Changes to a minibinder against a clostridial phosphoesterase

The target is a phosphoesterase from Clostridia, possibly a single domain of it.

Target sequence: MIHMGIISDTHIGHREVKSANCGIPPVILESIKTCDLIVHCGDIGCCKEVLAFLSRLAPVTAVKGNHDKHTKEGIPFKVKMDLAGWRIGITHGHGDNVRREPLSIIKFFKEPLDIIIFGHIHRPFVYADQDLVLLNSGSTSSTSYTPFASFMTVLFQEEKIETTIHVLDRKREKIEKIQKAAFLKPVGGK

Starting binder: MSKKEIIAVAIEPDFGDRSELVVQMKIKDGDKIEEKTVKVKDLSEEDLELLEARGFDLEKSLERKQ

All structures and outcomes here are computed, and none has been tested in the laboratory.

The first design makes two changes in the binder's first strand, A to G at position 10 and I to N at position 11. A10 rests against target F125 and Y127, and I11 makes a backbone hydrogen bond with target V126. Carrying both, the binder is predicted to be far weaker than the starting sequence, which remains the working design. No reliable pose emerges. Flexible glycine and polar asparagine both suit strands poorly, so either may undermine the pairing.

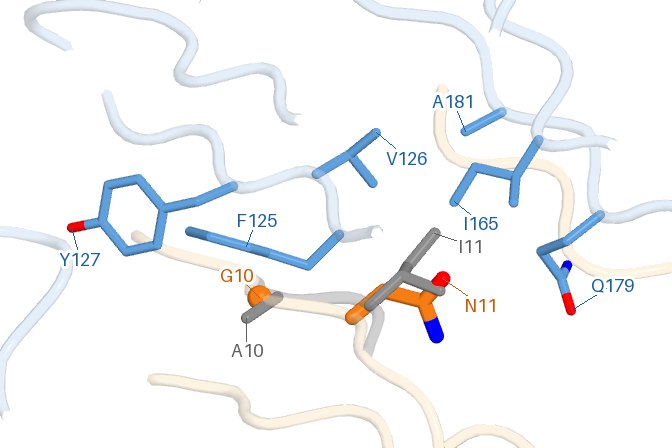
A to G at position 10 and I to N at position 11 near target F125, V126 and Y127, with old side chains gray, new ones orange and target residues blue. These views use one predicted model apiece and draw its polar contacts as dashes; some don't hold up in repeat predictions, and the text doesn't count them.

The next design changes A to D at position 8 and L to K at position 58, strand sites that touch target Y127 and A181, respectively. The computed binding call is a large loss. D8 hydrogen bonds to Y127, but K58 finds no lasting contact, and binder D57 and E59 lose their backbone bonds to target Q179, K180 and A182. One or both new charges may unsettle this second stretch of strand pairing.

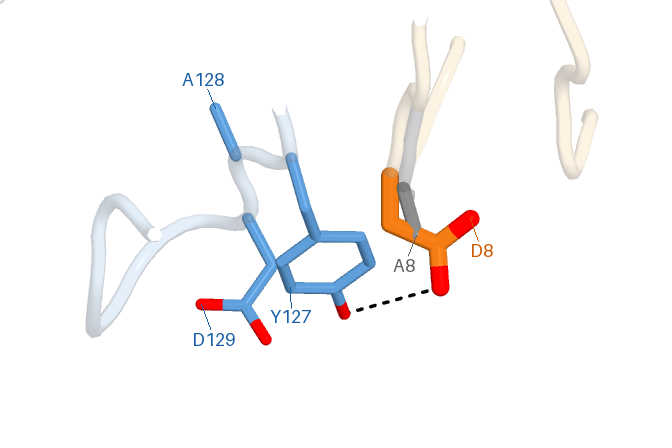
A to D at position 8, with target Y127, A128 and D129.

Position 58 then changes alone, from L, which lies against target A181, to I. If this change goes ahead, the working design is predicted to be outperformed, so I58 is carried forward. It only grazes target Q179, K180 and A181, while binder R64 gains contact with target I175. These contacts explain little, but isoleucine's branched side chain favors strands and may steady this one.

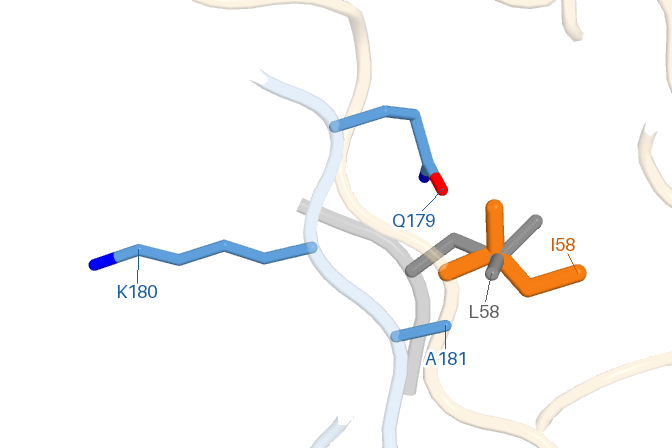
L to I at position 58, with target Q179, K180 and A181.

In the binder's last strand, R64 now hydrogen bonds to target H166 and lies against I175 and I178. A design changes R to Y at position 64. With tyrosine in place, the binder is expected to bind about as before, and the change is not kept. Y64 makes a backbone bond with target E176 but lacks the side-chain contacts, which suggests that they are dispensable.

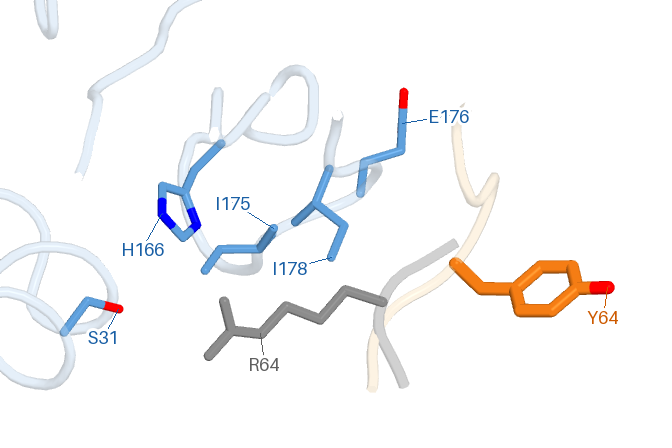
R to Y at position 64, with target H166, I175, E176 and I178.

Another design changes E to H at position 59, where the binder's backbone bonds to target Q179 and K180 and the residue rests on K180. Against the working design, this variant roughly ties on predicted affinity and is set aside. H59 preserves all these contacts, so the backbone probably matters more here than the negative charge.

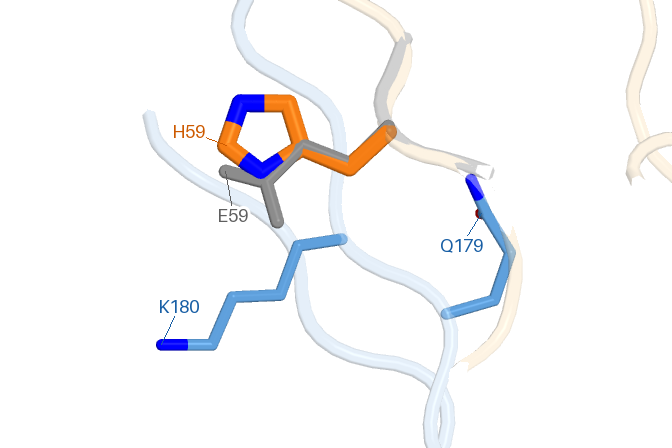
E to H at position 59, with target Q179 and K180.

In the binder's helix, R54 hydrogen bonds to target Q130. The variant with R to Q at position 54 is set against the working design, and its modelled binding is essentially indistinguishable. The shorter Q54 has no persistent target contact, implying that the bond adds little. R54 stays.

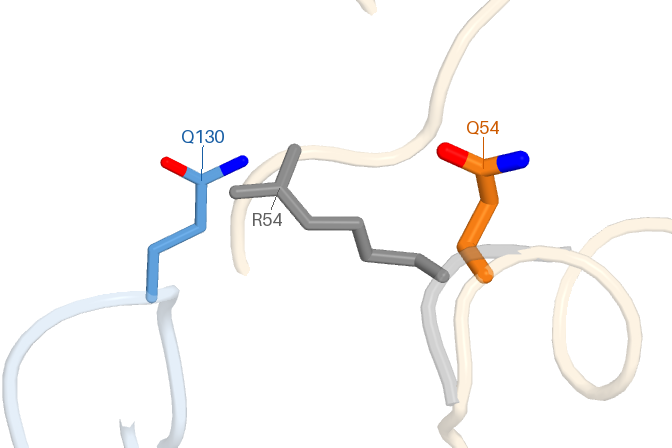
R to Q at position 54, with target Q130.

The next change is L to A at position 21, in the binder's second strand, where leucine sits against target Q179. Carrying alanine, the binder is predicted to be much weaker. A21 still reaches Q179, but the first strand's contacts rearrange, with binder V9, A10 and I11 losing their packing against target A128, F125 and V126, respectively. Leucine's bulk likely fills space that keeps this strand seated.

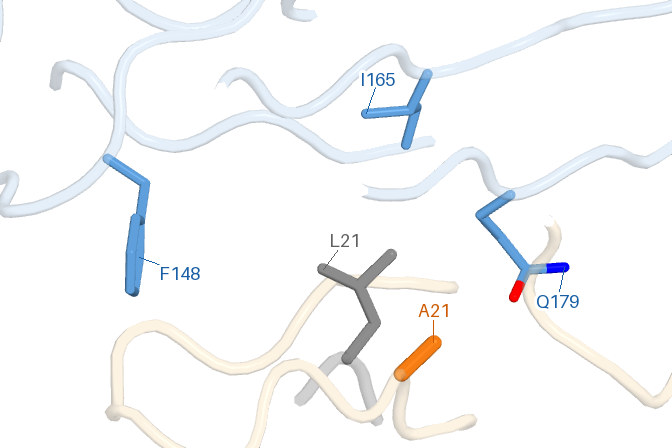
L to A at position 21, with target F148, I165 and Q179.

A further design changes E to T at position 12 and R to F at position 18. E12 forms a salt bridge with target R123 and touches F125, while R18, in a loop, touches target P147. The predicted binding call is little change, and neither is kept. T12 hydrogen bonds to R123 and the backbone of target P124, and F18 covers P147 and F148. These contacts may offset the lost salt bridge.

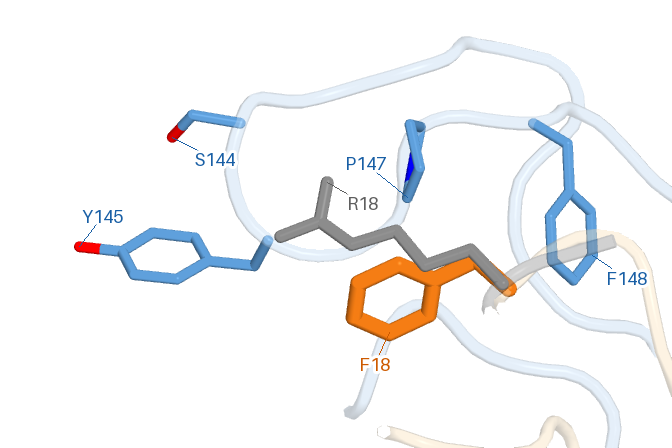
R to F at position 18, with target Y145, P147 and F148.

The following design changes L to K at position 21 and L to S at position 62. L21 contacts target Q179, and L62 pairs with the backbone of target I178 and rests against it. If these changes go ahead, the working design is expected to be by far the better binder. K21 only brushes target P124, I165, V167 and Q179, a largely nonpolar setting ill suited to a charge. S62 loses the backbone bond and most contact with I178. Either could account for the loss.

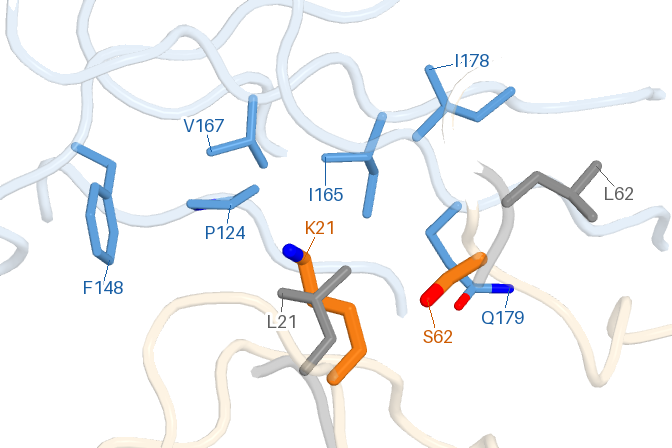
L to K at position 21 and L to S at position 62, with target I165, V167, I178 and Q179.

Back in the first strand, a design changes V to Y at position 9 and I to S at position 11. V9 pairs with and rests on target A128, while I11 pairs with target V126 and lies against V126 and Q179. With both in place, the modelled binder holds the target far more loosely. Both backbone bonds survive, Y9 reaches target V126 and F183, and S11 hydrogen bonds to Q179. Tyrosine may crowd the site, or serine may leave a nonpolar space unfilled.

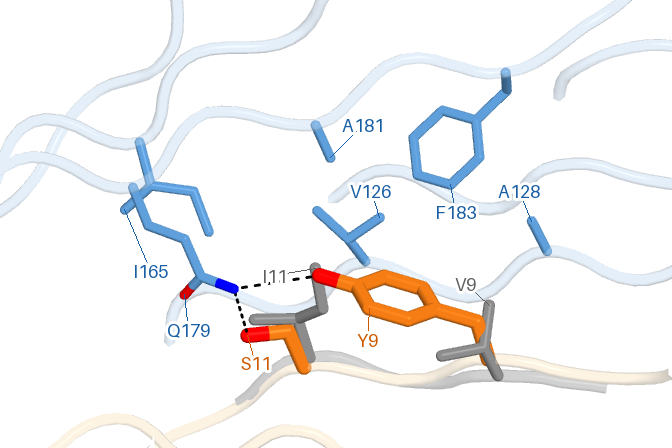
V to Y at position 9 and I to S at position 11, with target V126, A128, Q179 and F183.

Two loop changes come next, S to D at position 19 and G to W at position 55. S19 makes a backbone hydrogen bond to target K177, and G55 skims target A182, F183 and L184. Against the working design, the variant loses on predicted affinity. D19 keeps its bond and W55 gains packing and a backbone bond with L184, but binder V9 and R64 lose contacts with target A128 and I175. Replacing glycine might strain the loop, though the cause is unresolved.

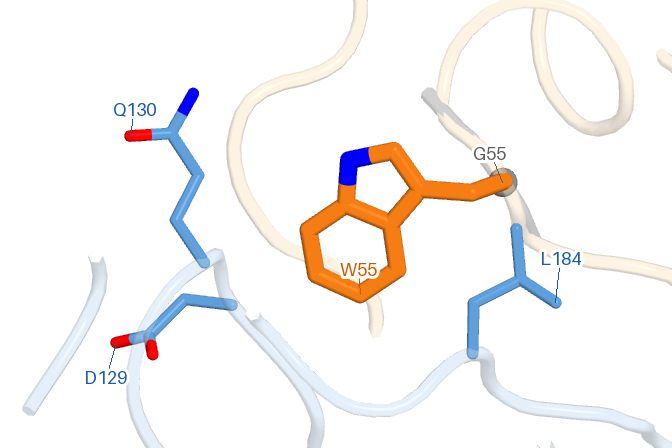
G to W at position 55, with target D129, Q130 and L184.

Another loop change is S to V at position 61, where serine lightly touches target I178 and Q179. Set against the working design, this variant shows comparable computed binding and is not kept. V61 lies against target K177 and Q179, while binder E20 loses its salt bridge to K177, perhaps an even trade.

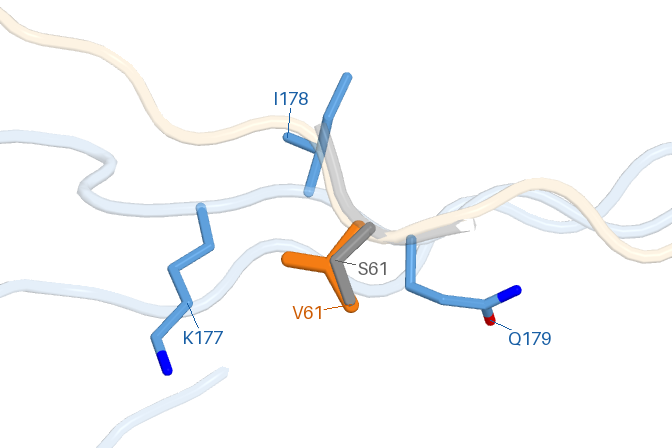
S to V at position 61, with target K177, I178 and Q179.

The next design changes I to T at position 7 and A to M at position 8. I7 grazes target A128, D129 and Q130, and A8 rests on target Y127. Carrying both, the binder is probably no different in predicted strength, and neither is retained. T7 remains marginal and M8 extends to D129, suggesting that this end of the strand has room to spare.

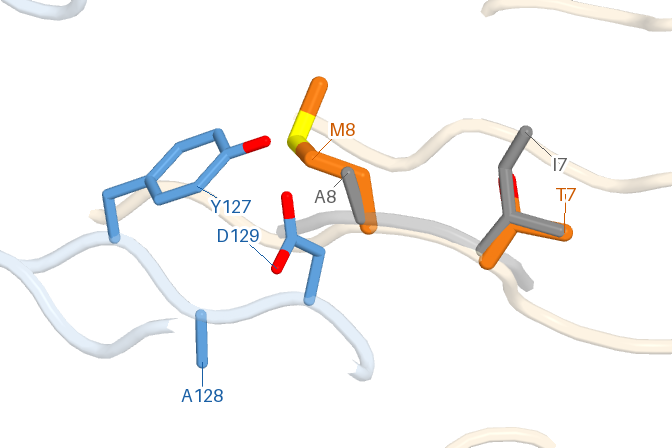
I to T at position 7 and A to M at position 8, with target Y127, A128 and D129.

Position 61, with its light contact to target I178 and Q179, then changes from S to A. The computed binding call is no appreciable change, so serine stays. A61 makes no consistent target contact. Together with the valine result, this suggests that the side chain contributes little.

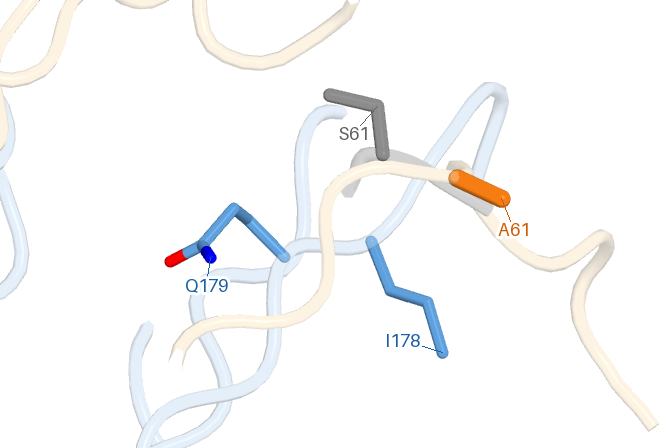
S to A at position 61, with target I178 and Q179.

A design then combines L to D at position 21 with R to I at position 64. L21 contacts target Q179, and R64 contacts target H166, I175 and I178. If these changes go ahead, the working design is predicted to remain much the stronger binder. D21 forms a salt bridge with target K177, and I64 lies along I175, E176 and I178. Yet binder A10 and I11 again lose their packing against target F125 and V126, as with A21, making the missing leucine the likelier cause.

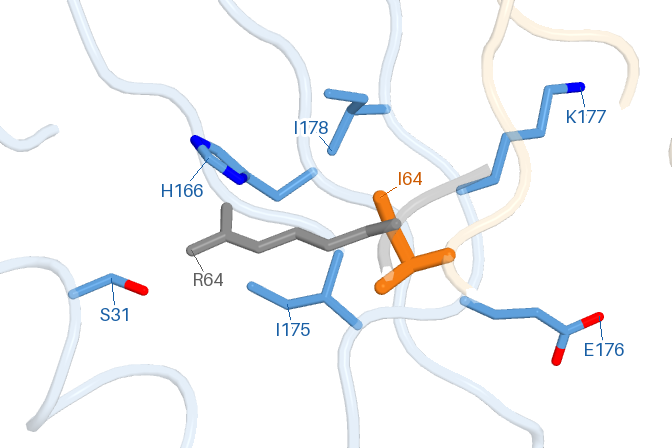
R to I at position 64, with target H166, I175, E176 and I178.

Another design changes F to Y at position 56 and R to F at position 64. F56, in a strand, lies against target A128, D129 and F183, while R64 bonds to target H166 and touches I175 and I178. Once both are adopted, the binder is predicted to bind more tightly, and this becomes the working design. Y56 keeps A128 and F183 and adds a hydrogen bond to the backbone of D129, plausibly through its hydroxyl. F64 spans target I175 to I178 and pairs with the backbone of E176. Either change or both may supply the gain.

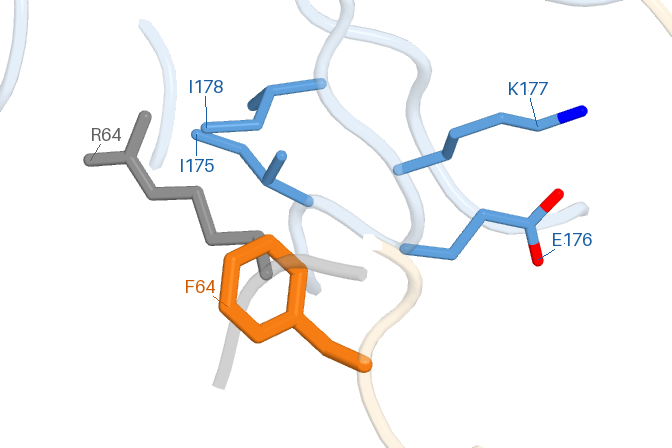
R to F at position 64, with target I175, E176, K177 and I178 and the old binder laid onto the new pose.

This is the best design overall, with a confidently modelled interface and better predicted binding than the start. It carries F to Y at position 56, L to I at position 58 and R to F at position 64.

Final binder: MSKKEIIAVAIEPDFGDRSELVVQMKIKDGDKIEEKTVKVKDLSEEDLELLEARGYDIEKSLEFKQ

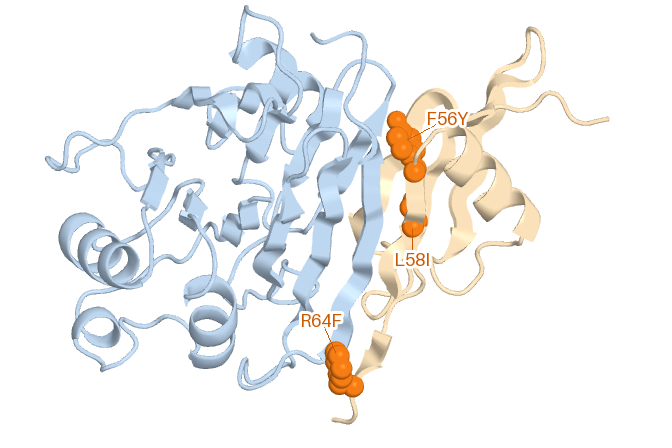
The final complex, with the target pale blue, the binder pale orange and side chains that differ from the start as orange spheres.

The predictions favor a binder that pairs its backbone with two stretches of the target, using positions 9 and 11 against target A128 and V126, and positions 55 to 64 along target E176 to L184. They favor keeping the nonpolar V9, A10, I11 and L62, although these were only changed in pairs. The clearest side-chain preferences are leucine at binder position 21, beside target Q179, and isoleucine over leucine at 58. Tyrosine at 56 and phenylalanine at 64 are favored together, laying aromatic rings against target A128 and F183 and against I175 to I178. Binder positions 54, 59 and 61 tolerate the alternatives tried, as do the pairs 7 with 8 and 12 with 18.

The predictions disfavor small or charged residues at binder position 21, glycine or small polar residues within the paired strands, charges at 8 and 58 together, and D19 combined with W55. A new hydrogen bond or salt bridge is not predicted to rescue a design that disturbs the strand pairing or the nonpolar packing behind it.